# Sequence variation in a minibinder against a GlxA family regulator

The surface covered by the binder was largely helical, with hydrophobic side chains lying among arginines and short stretches of loop. It belonged to a GlxA family transcriptional regulator with an amidase domain, from Actinomycetes, and the sequence used may represent only one domain of that protein.

Target sequence: MTEHLAEPLTLATLAAQASMSTRTLSRRFRAQTGTTPLRWLINQRLHRARELLETTDLSVDQIAAAAGFGSPVILRQHFARVLSTTPSRYRRTFARSTEDAAG

The binder was an 82-residue miniprotein that faced this surface with its third and fourth helices and the loop between them.

Starting sequence: SKRRRVFERFVREATRELPDVDAAELRRAYYRGLRRGGLAGGILATMEYLAANVSDLDTVSRLFDEFLDALDDADAADDDDQ

Modelled complex:
């Protein structure tokens, strides 16, 4: 393992295959990501949602489901809290390329 | 068992502090994960459930970290006698 654990699928595969203890899982995760596993997973799902906003015309409701959020309300709340913007504003800003200051 | 007691305490705390958590769904996720991948599978499935359904990141992260710590204590300190 080269410490190249950046995606939820890779984490799930490692945990299932290695029968890893909770201490080992948590410690390795912090060493590789600098954050907790739960915060990391939420950020990964937000990254997926951003990709879908950039590459598709899916609605926010459809994107929430595709990214693994249980509802669009949950997605929007995380989006606002972590990224300080809304999904709609993000899509608009991406379409015109980000300029030097997002605000 | 020690592991079961730790998980059930987590379920009670999570449903108490996080209104979006449903105890039956949380249990289903954990036990299904446990059958598929042992303790690590149960933990991962719990994490996936919480990430999908909870928006209060600070509260859920604290409770989940406490759950992981309690699991380590239950496994490592057998002479803790609880």

All structures and changes in binding were computational predictions, and none was measured experimentally. Each step mutated the reference, meaning the best design up to that point, and was compared with it. Residues belong to the binder unless attributed to the target.

## 1. Positions 47 and 48

The first step changed methionine 47 to glutamate and glutamate 48 to arginine, both in helix 3. Met47 had rested against target Pro37, Leu38 and Leu41, while the Glu48 backbone had hydrogen-bonded to target Arg45. The pair was predicted to destabilize the complex severely, and no reliable binding arrangement emerged. Burying a charge in a hydrophobic patch and placing one arginine beside another were both plausible causes.

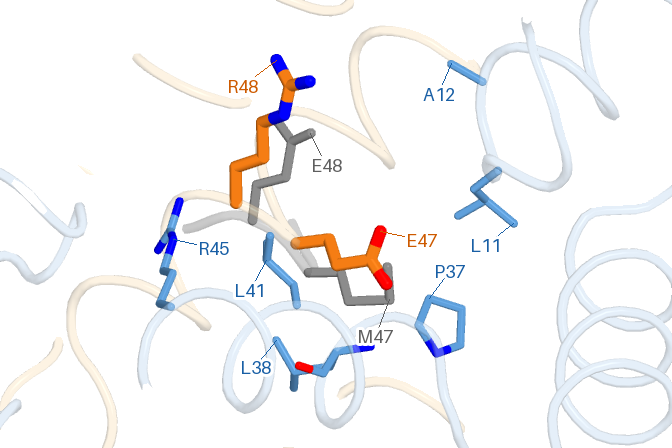
Methionine 47 to glutamate and glutamate 48 to arginine, with old side chains gray, new ones orange, and target residues, including Leu38, Leu41 and Arg45, blue. The close-ups each come from a single predicted structure, whose polar contacts are dashed; only those that persist from model to model count as bonds in the text.

## 2. Positions 48 and 55

Glutamate 48 to aspartate, beside target Arg45, was combined with serine 55 to alanine in the loop, where the serine had touched and hydrogen-bonded to target Gln77. This variant scored above the starting design and became the reference. Asp48 formed a salt bridge with target Arg45, as did Asp72 with target Arg23, while Ala55 still touched target Gln77. The new charge pairs may have outweighed the lost hydrogen bond.

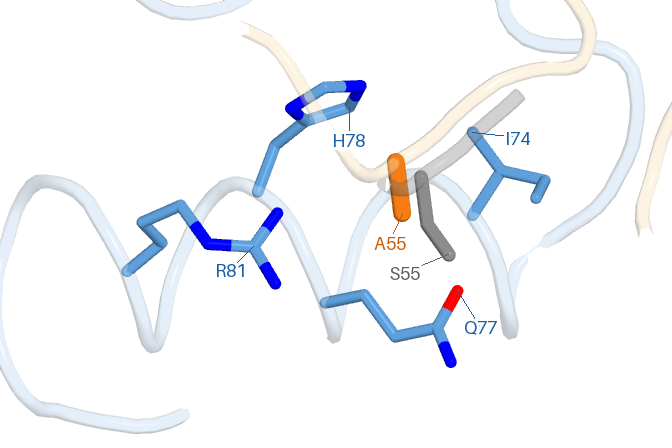
Serine 55 to alanine, near target Ile74, Gln77 and His78.

## 3. Positions 48 and 52

Next came aspartate 48 to arginine and alanine 52 to arginine. Asp48 had paired with target Arg45, and Ala52, late in helix 3, had contacted target Phe69 and shared a backbone hydrogen bond with target Gly70. The mutations were predicted to weaken binding and were dropped. Arg52 kept the backbone bond, but Arg48 only grazed the target, and Leu68 separated from target Thr22. Repulsion from target Arg45 probably contributed.

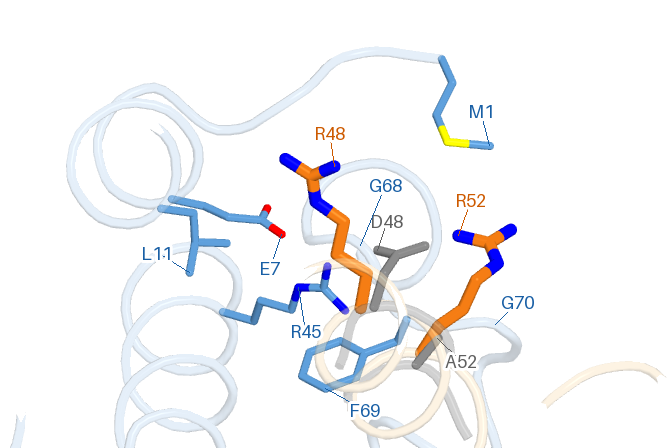
Aspartate 48 to arginine and alanine 52 to arginine, near target Arg45, Phe69 and Gly70.

## 4. Positions 48 and 55

Aspartate 48 to isoleucine and alanine 55 to glutamine replaced the partners of target Arg45 and Gln77, respectively. The result scored far below the reference. The binder could not be placed with confidence, so the loss of the Asp48 charge remained only a possible explanation.

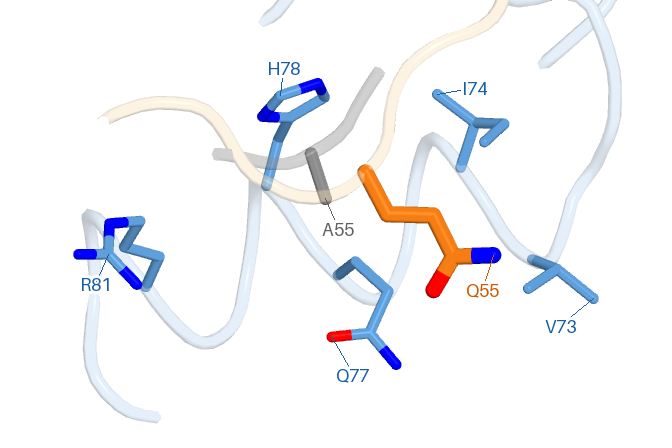
Alanine 55 to glutamine, with target Ile74, Gln77 and Arg81.

## 5. Positions 60 and 71

In helix 4, valine 60 to tryptophan and leucine 71 to glutamine altered residues that had lain against target Leu38 and Thr22, respectively. Together they were expected to hurt binding greatly, and the modelled complex was too uncertain to interpret. The bulky indole may not have fitted beside target Leu38, although the more polar Gln71 could also have been responsible.

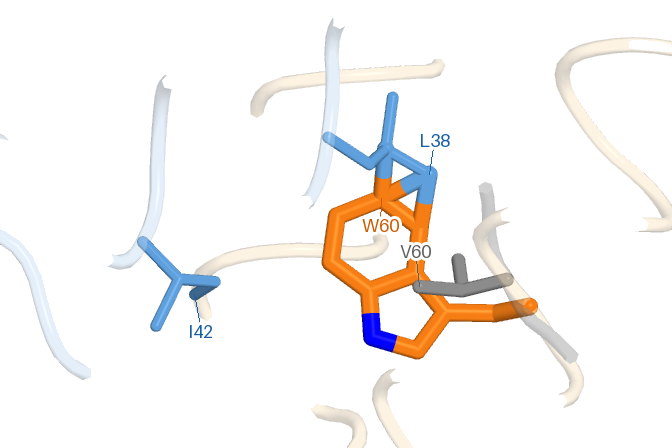
Valine 60 to tryptophan, beside target Leu38 and Ile42.

## 6. Positions 52 and 69

Alanine 52 to glutamine, at the contact with target Phe69 and Gly70, accompanied aspartate 69 to tryptophan in helix 4, where the aspartate had scarcely reached target Arg23. Predicted binding was essentially unchanged, and the reference was retained. Gln52 kept its backbone bond but lost target Phe69. Trp69 lay against target Arg23, which lost its salt bridge to binder Asp73. Gains and losses may have cancelled.

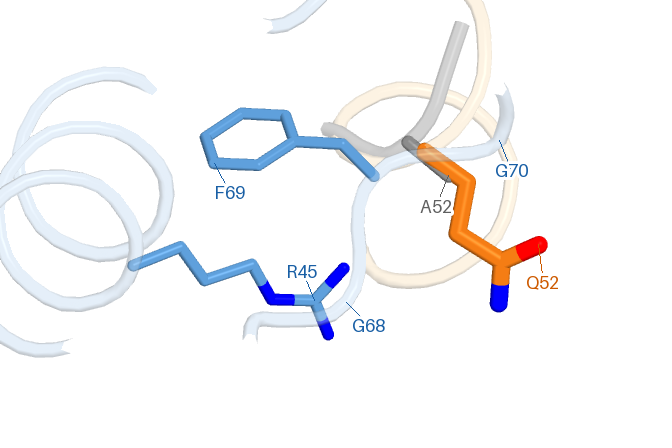
Alanine 52 to glutamine, near target Gly68, Phe69 and Gly70.

## 7. Positions 55 and 65

This step changed alanine 55 to aspartate and aspartate 65 to phenylalanine. Ala55 had touched target Gln77, and Asp65, in helix 4, had formed a salt bridge with target Arg30. The combination was predicted to diminish binding sharply. Asp55 preserved the loop contact, but Phe65 hardly engaged the target, and contacts with target Leu38 and Thr22 were lost elsewhere. Giving up a charge pair without gaining packing was a likely cost.

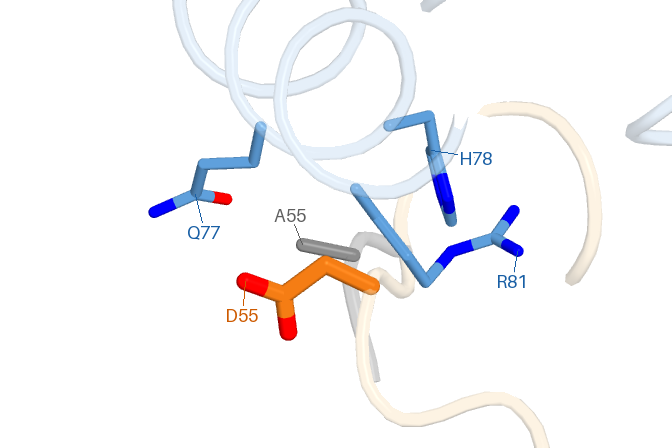
Alanine 55 to aspartate, with target Gln77, His78 and Arg81.

## 8. Positions 58 and 65

Aspartate 58 to glutamate and aspartate 65 to glutamate lengthened two helix 4 acids that had paired with target Arg39 and Arg30, respectively. They were predicted to strengthen binding and were carried forward. Both salt bridges persisted, and Glu65 also reached target Thr36, suggesting that its extra methylene added packing while preserving the charge pair.

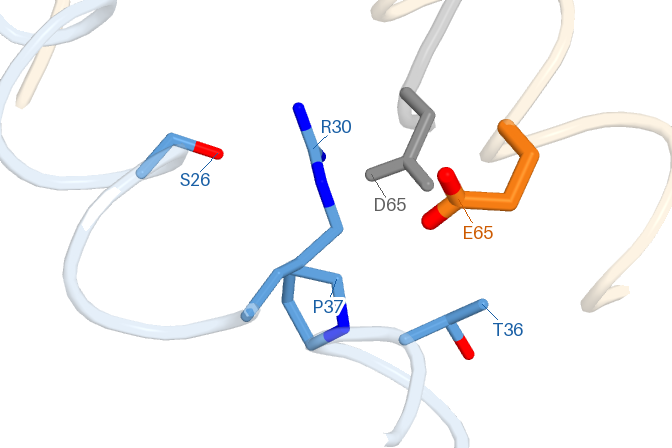
Aspartate 65 to glutamate, near target Arg30 and Thr36.

## 9. Positions 57 and 58

At the start of helix 4, leucine 57 to valine was joined by the reversion of glutamate 58 to aspartate. Leu57 had contacted target Arg39 and Arg81, and Glu58 had paired with the former. The variant scored above the reference and replaced it. Val57 kept both contacts and added target Ile42, which binder Ala51 ceased to touch, while Asp58 maintained the salt bridge. The compact, branched valine possibly fitted better, but its effect was not isolated.

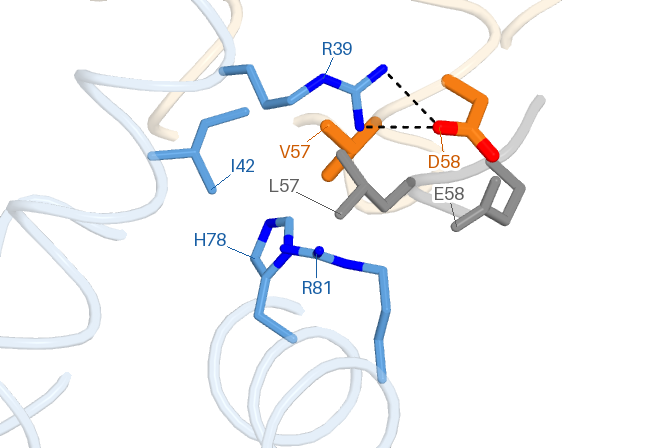
Leucine 57 to valine and glutamate 58 to aspartate, with target Arg39, Ile42 and Arg81.

## 10. Positions 52 and 57

Alanine 52 to glycine, beside target Phe69, was tested with valine 57 to leucine, among target Arg39, Ile42 and Arg81. These mutations were expected to hurt binding and were not kept. Gly52 retained only its backbone bond, and Leu57 touched only target Arg39, although Ala51 regained target Ile42. Reduced packing at both sites, perhaps with glycine's low helix propensity, could account for the decline.

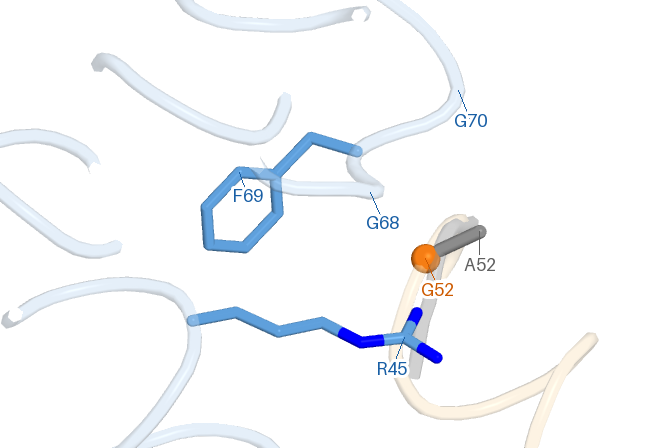
Alanine 52 to glycine, near target Phe69 and Gly70.

## 11. Positions 48 and 69

Aspartate 48 to leucine and aspartate 69 to tryptophan replaced acids that, in the current reference, formed salt bridges with target Arg45 and Arg23, respectively. The pair was predicted to destabilize the complex. Both bridges disappeared, leaving a backbone hydrogen bond at Leu48 and packing at Trp69. Since Trp69 had been tolerated in step 6, position 48 seemed the likelier cause, though Asp69 had then had no bridge to lose.

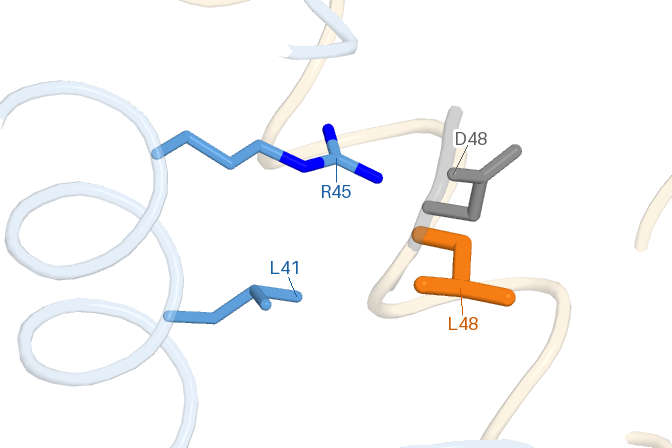
Aspartate 48 to leucine, beside target Leu41 and Arg45.

## 12. Positions 48 and 52

The partners of target Arg45 and Phe69 were changed again, by mutating aspartate 48 to alanine and alanine 52 to serine. This design scored below the reference. Ser52 added hydrogen bonds to target Arg45 and the backbone of target Gly68, but the salt bridge was gone and Met47 lost target Leu41. A neutral hydrogen bond apparently could not substitute for the charge pair.

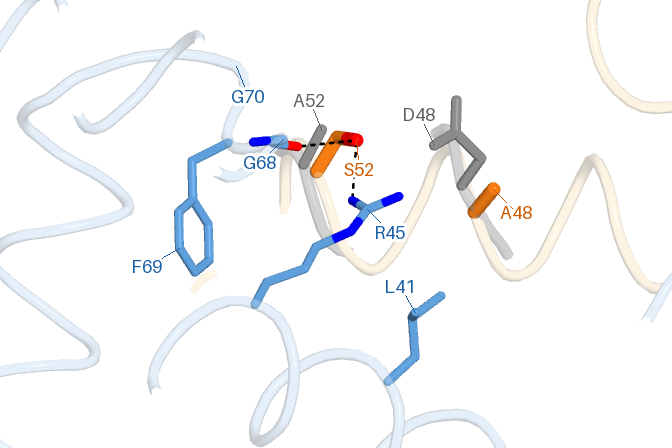
Aspartate 48 to alanine and alanine 52 to serine, with target Arg45, Gly68 and Phe69.

## 13. Positions 51 and 55

Alanine 51 to leucine enlarged a helix 3 residue lying against target Leu41 and Arg45, while alanine 55 to serine restored the hydroxyl beside target Gln77. The changes were predicted to weaken binding substantially. Leu51 additionally reached target Leu38 and Ile42, and Ser55 recovered its hydrogen bond, yet Asp48, Leu50 and Ala52 each lost an interaction. The larger side chain may have wedged helix 3 away from the surface.

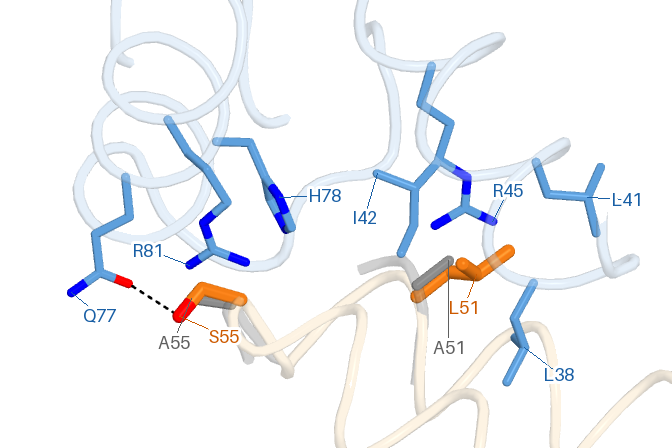
Alanine 51 to leucine and alanine 55 to serine, with target Leu41, Ile42, Arg45 and Gln77.

## 14. Positions 53 and 55

Asparagine 53 to tryptophan was combined with alanine 55 to lysine. Asn53, at the end of helix 3, had only brushed target Gly70 and Ile74, and Ala55 had contacted target Gln77. The variant scored about level with the reference and was not adopted. Trp53 settled against target Gly70, and Lys55 against target Ile74 and Gln77, so extra packing here seemed to offer little.

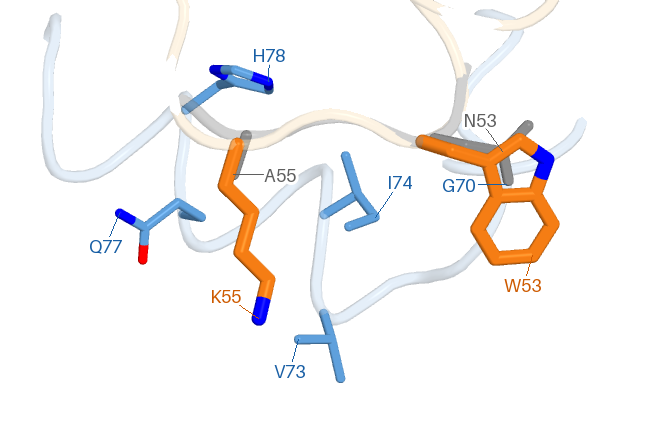
Asparagine 53 to tryptophan and alanine 55 to lysine, near target Gly70, Ile74 and Gln77.

## 15. Positions 47 and 60

Methionine 47 to leucine and valine 60 to glycine altered two neighbours of target Leu38, of which Met47 had also covered target Pro37 and Leu41. The mutations were predicted to boost binding and entered the reference. Leu47 preserved the methionine's contacts, whereas Gly60 made almost none. Ser61 gained packing and a hydrogen bond with target Thr36, although Ala55, Val57 and Phe64 lost some packing. Removing the valine side chain may have let helix 4 settle differently, but Leu47 could equally have contributed.

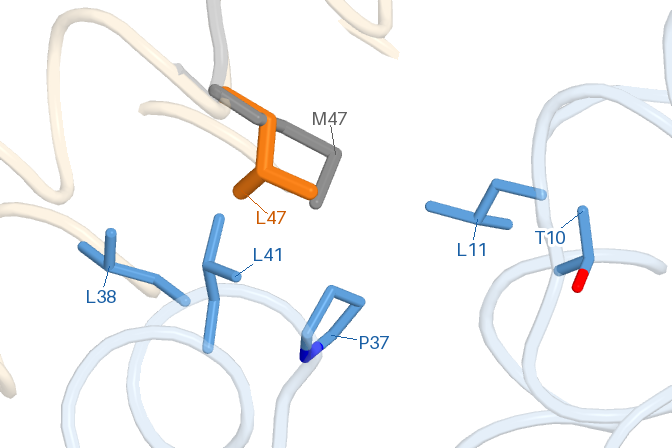
Methionine 47 to leucine, with target Pro37, Leu38 and Leu41.

## 16. Positions 57 and 60

Valine 57 to glutamine and glycine 60 to leucine replaced one residue resting on target Arg39 and Ile42 and another just within reach of target Leu38. The design scored far below the reference. Gln57 hydrogen-bonded to target Arg39 and Leu60 met target Leu38, but despite further new contacts, Leu50, Ala51 and Ser61 lost packing. As in step 5, bulk at position 60 may have been disruptive, although the second mutation again obscured the cause.

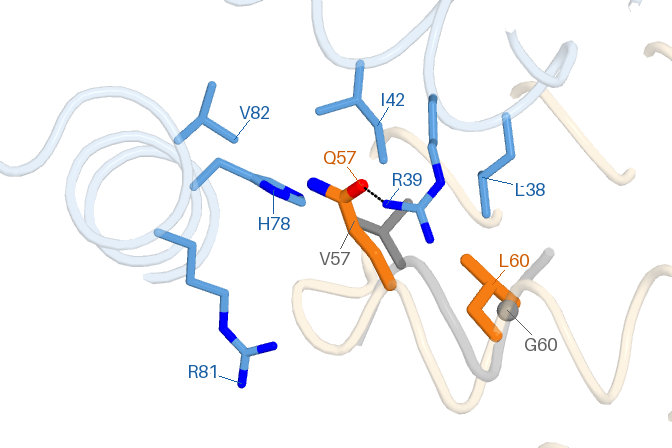
Valine 57 to glutamine and glycine 60 to leucine, with target Leu38, Arg39, Ile42 and His78.

## The resulting interface

The best design was that of step 15, which scored far above the start and had a confidently predicted interface. It differed from the start by Leu47, Asp48, Ala55, Val57, Gly60 and Glu65.

Final sequence: SKRRRVFERFVREATRELPDVDAAELRRAYYRGLRRGGLAGGILATLDYLAANVADVDTGSRLFEEFLDALDDADAADDDDQ

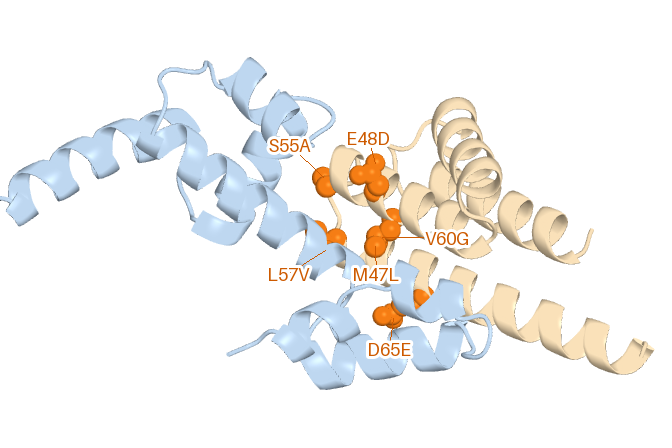
The final complex, with the target pale blue, the binder pale orange, and side chains differing from the start as orange spheres.

Because mutations came in pairs, preferences at single positions remained inferences. The predictions favored a compact hydrophobic centre, with Leu47, Leu50, Ala51 and Val57 covering target Pro37, Leu38, Leu41 and Ile42. Around it they favored acids facing the target's arginines: Asp48 for Arg45, Asp58 for Arg39, Glu65 for Arg30, and Asp69, Asp72 and Asp73 for Arg23. Ala52, Ser61 and Leu68 added hydrogen bonds to target Gly70, Thr36 and Thr22, respectively.

The predictions disfavored variants that removed the acid at 48 or 65, put a charge at 47, or enlarged 51 or 60. Overall, they favored small side chains where the helices lay closest to the target, and intact salt bridges over added hydrophobic bulk.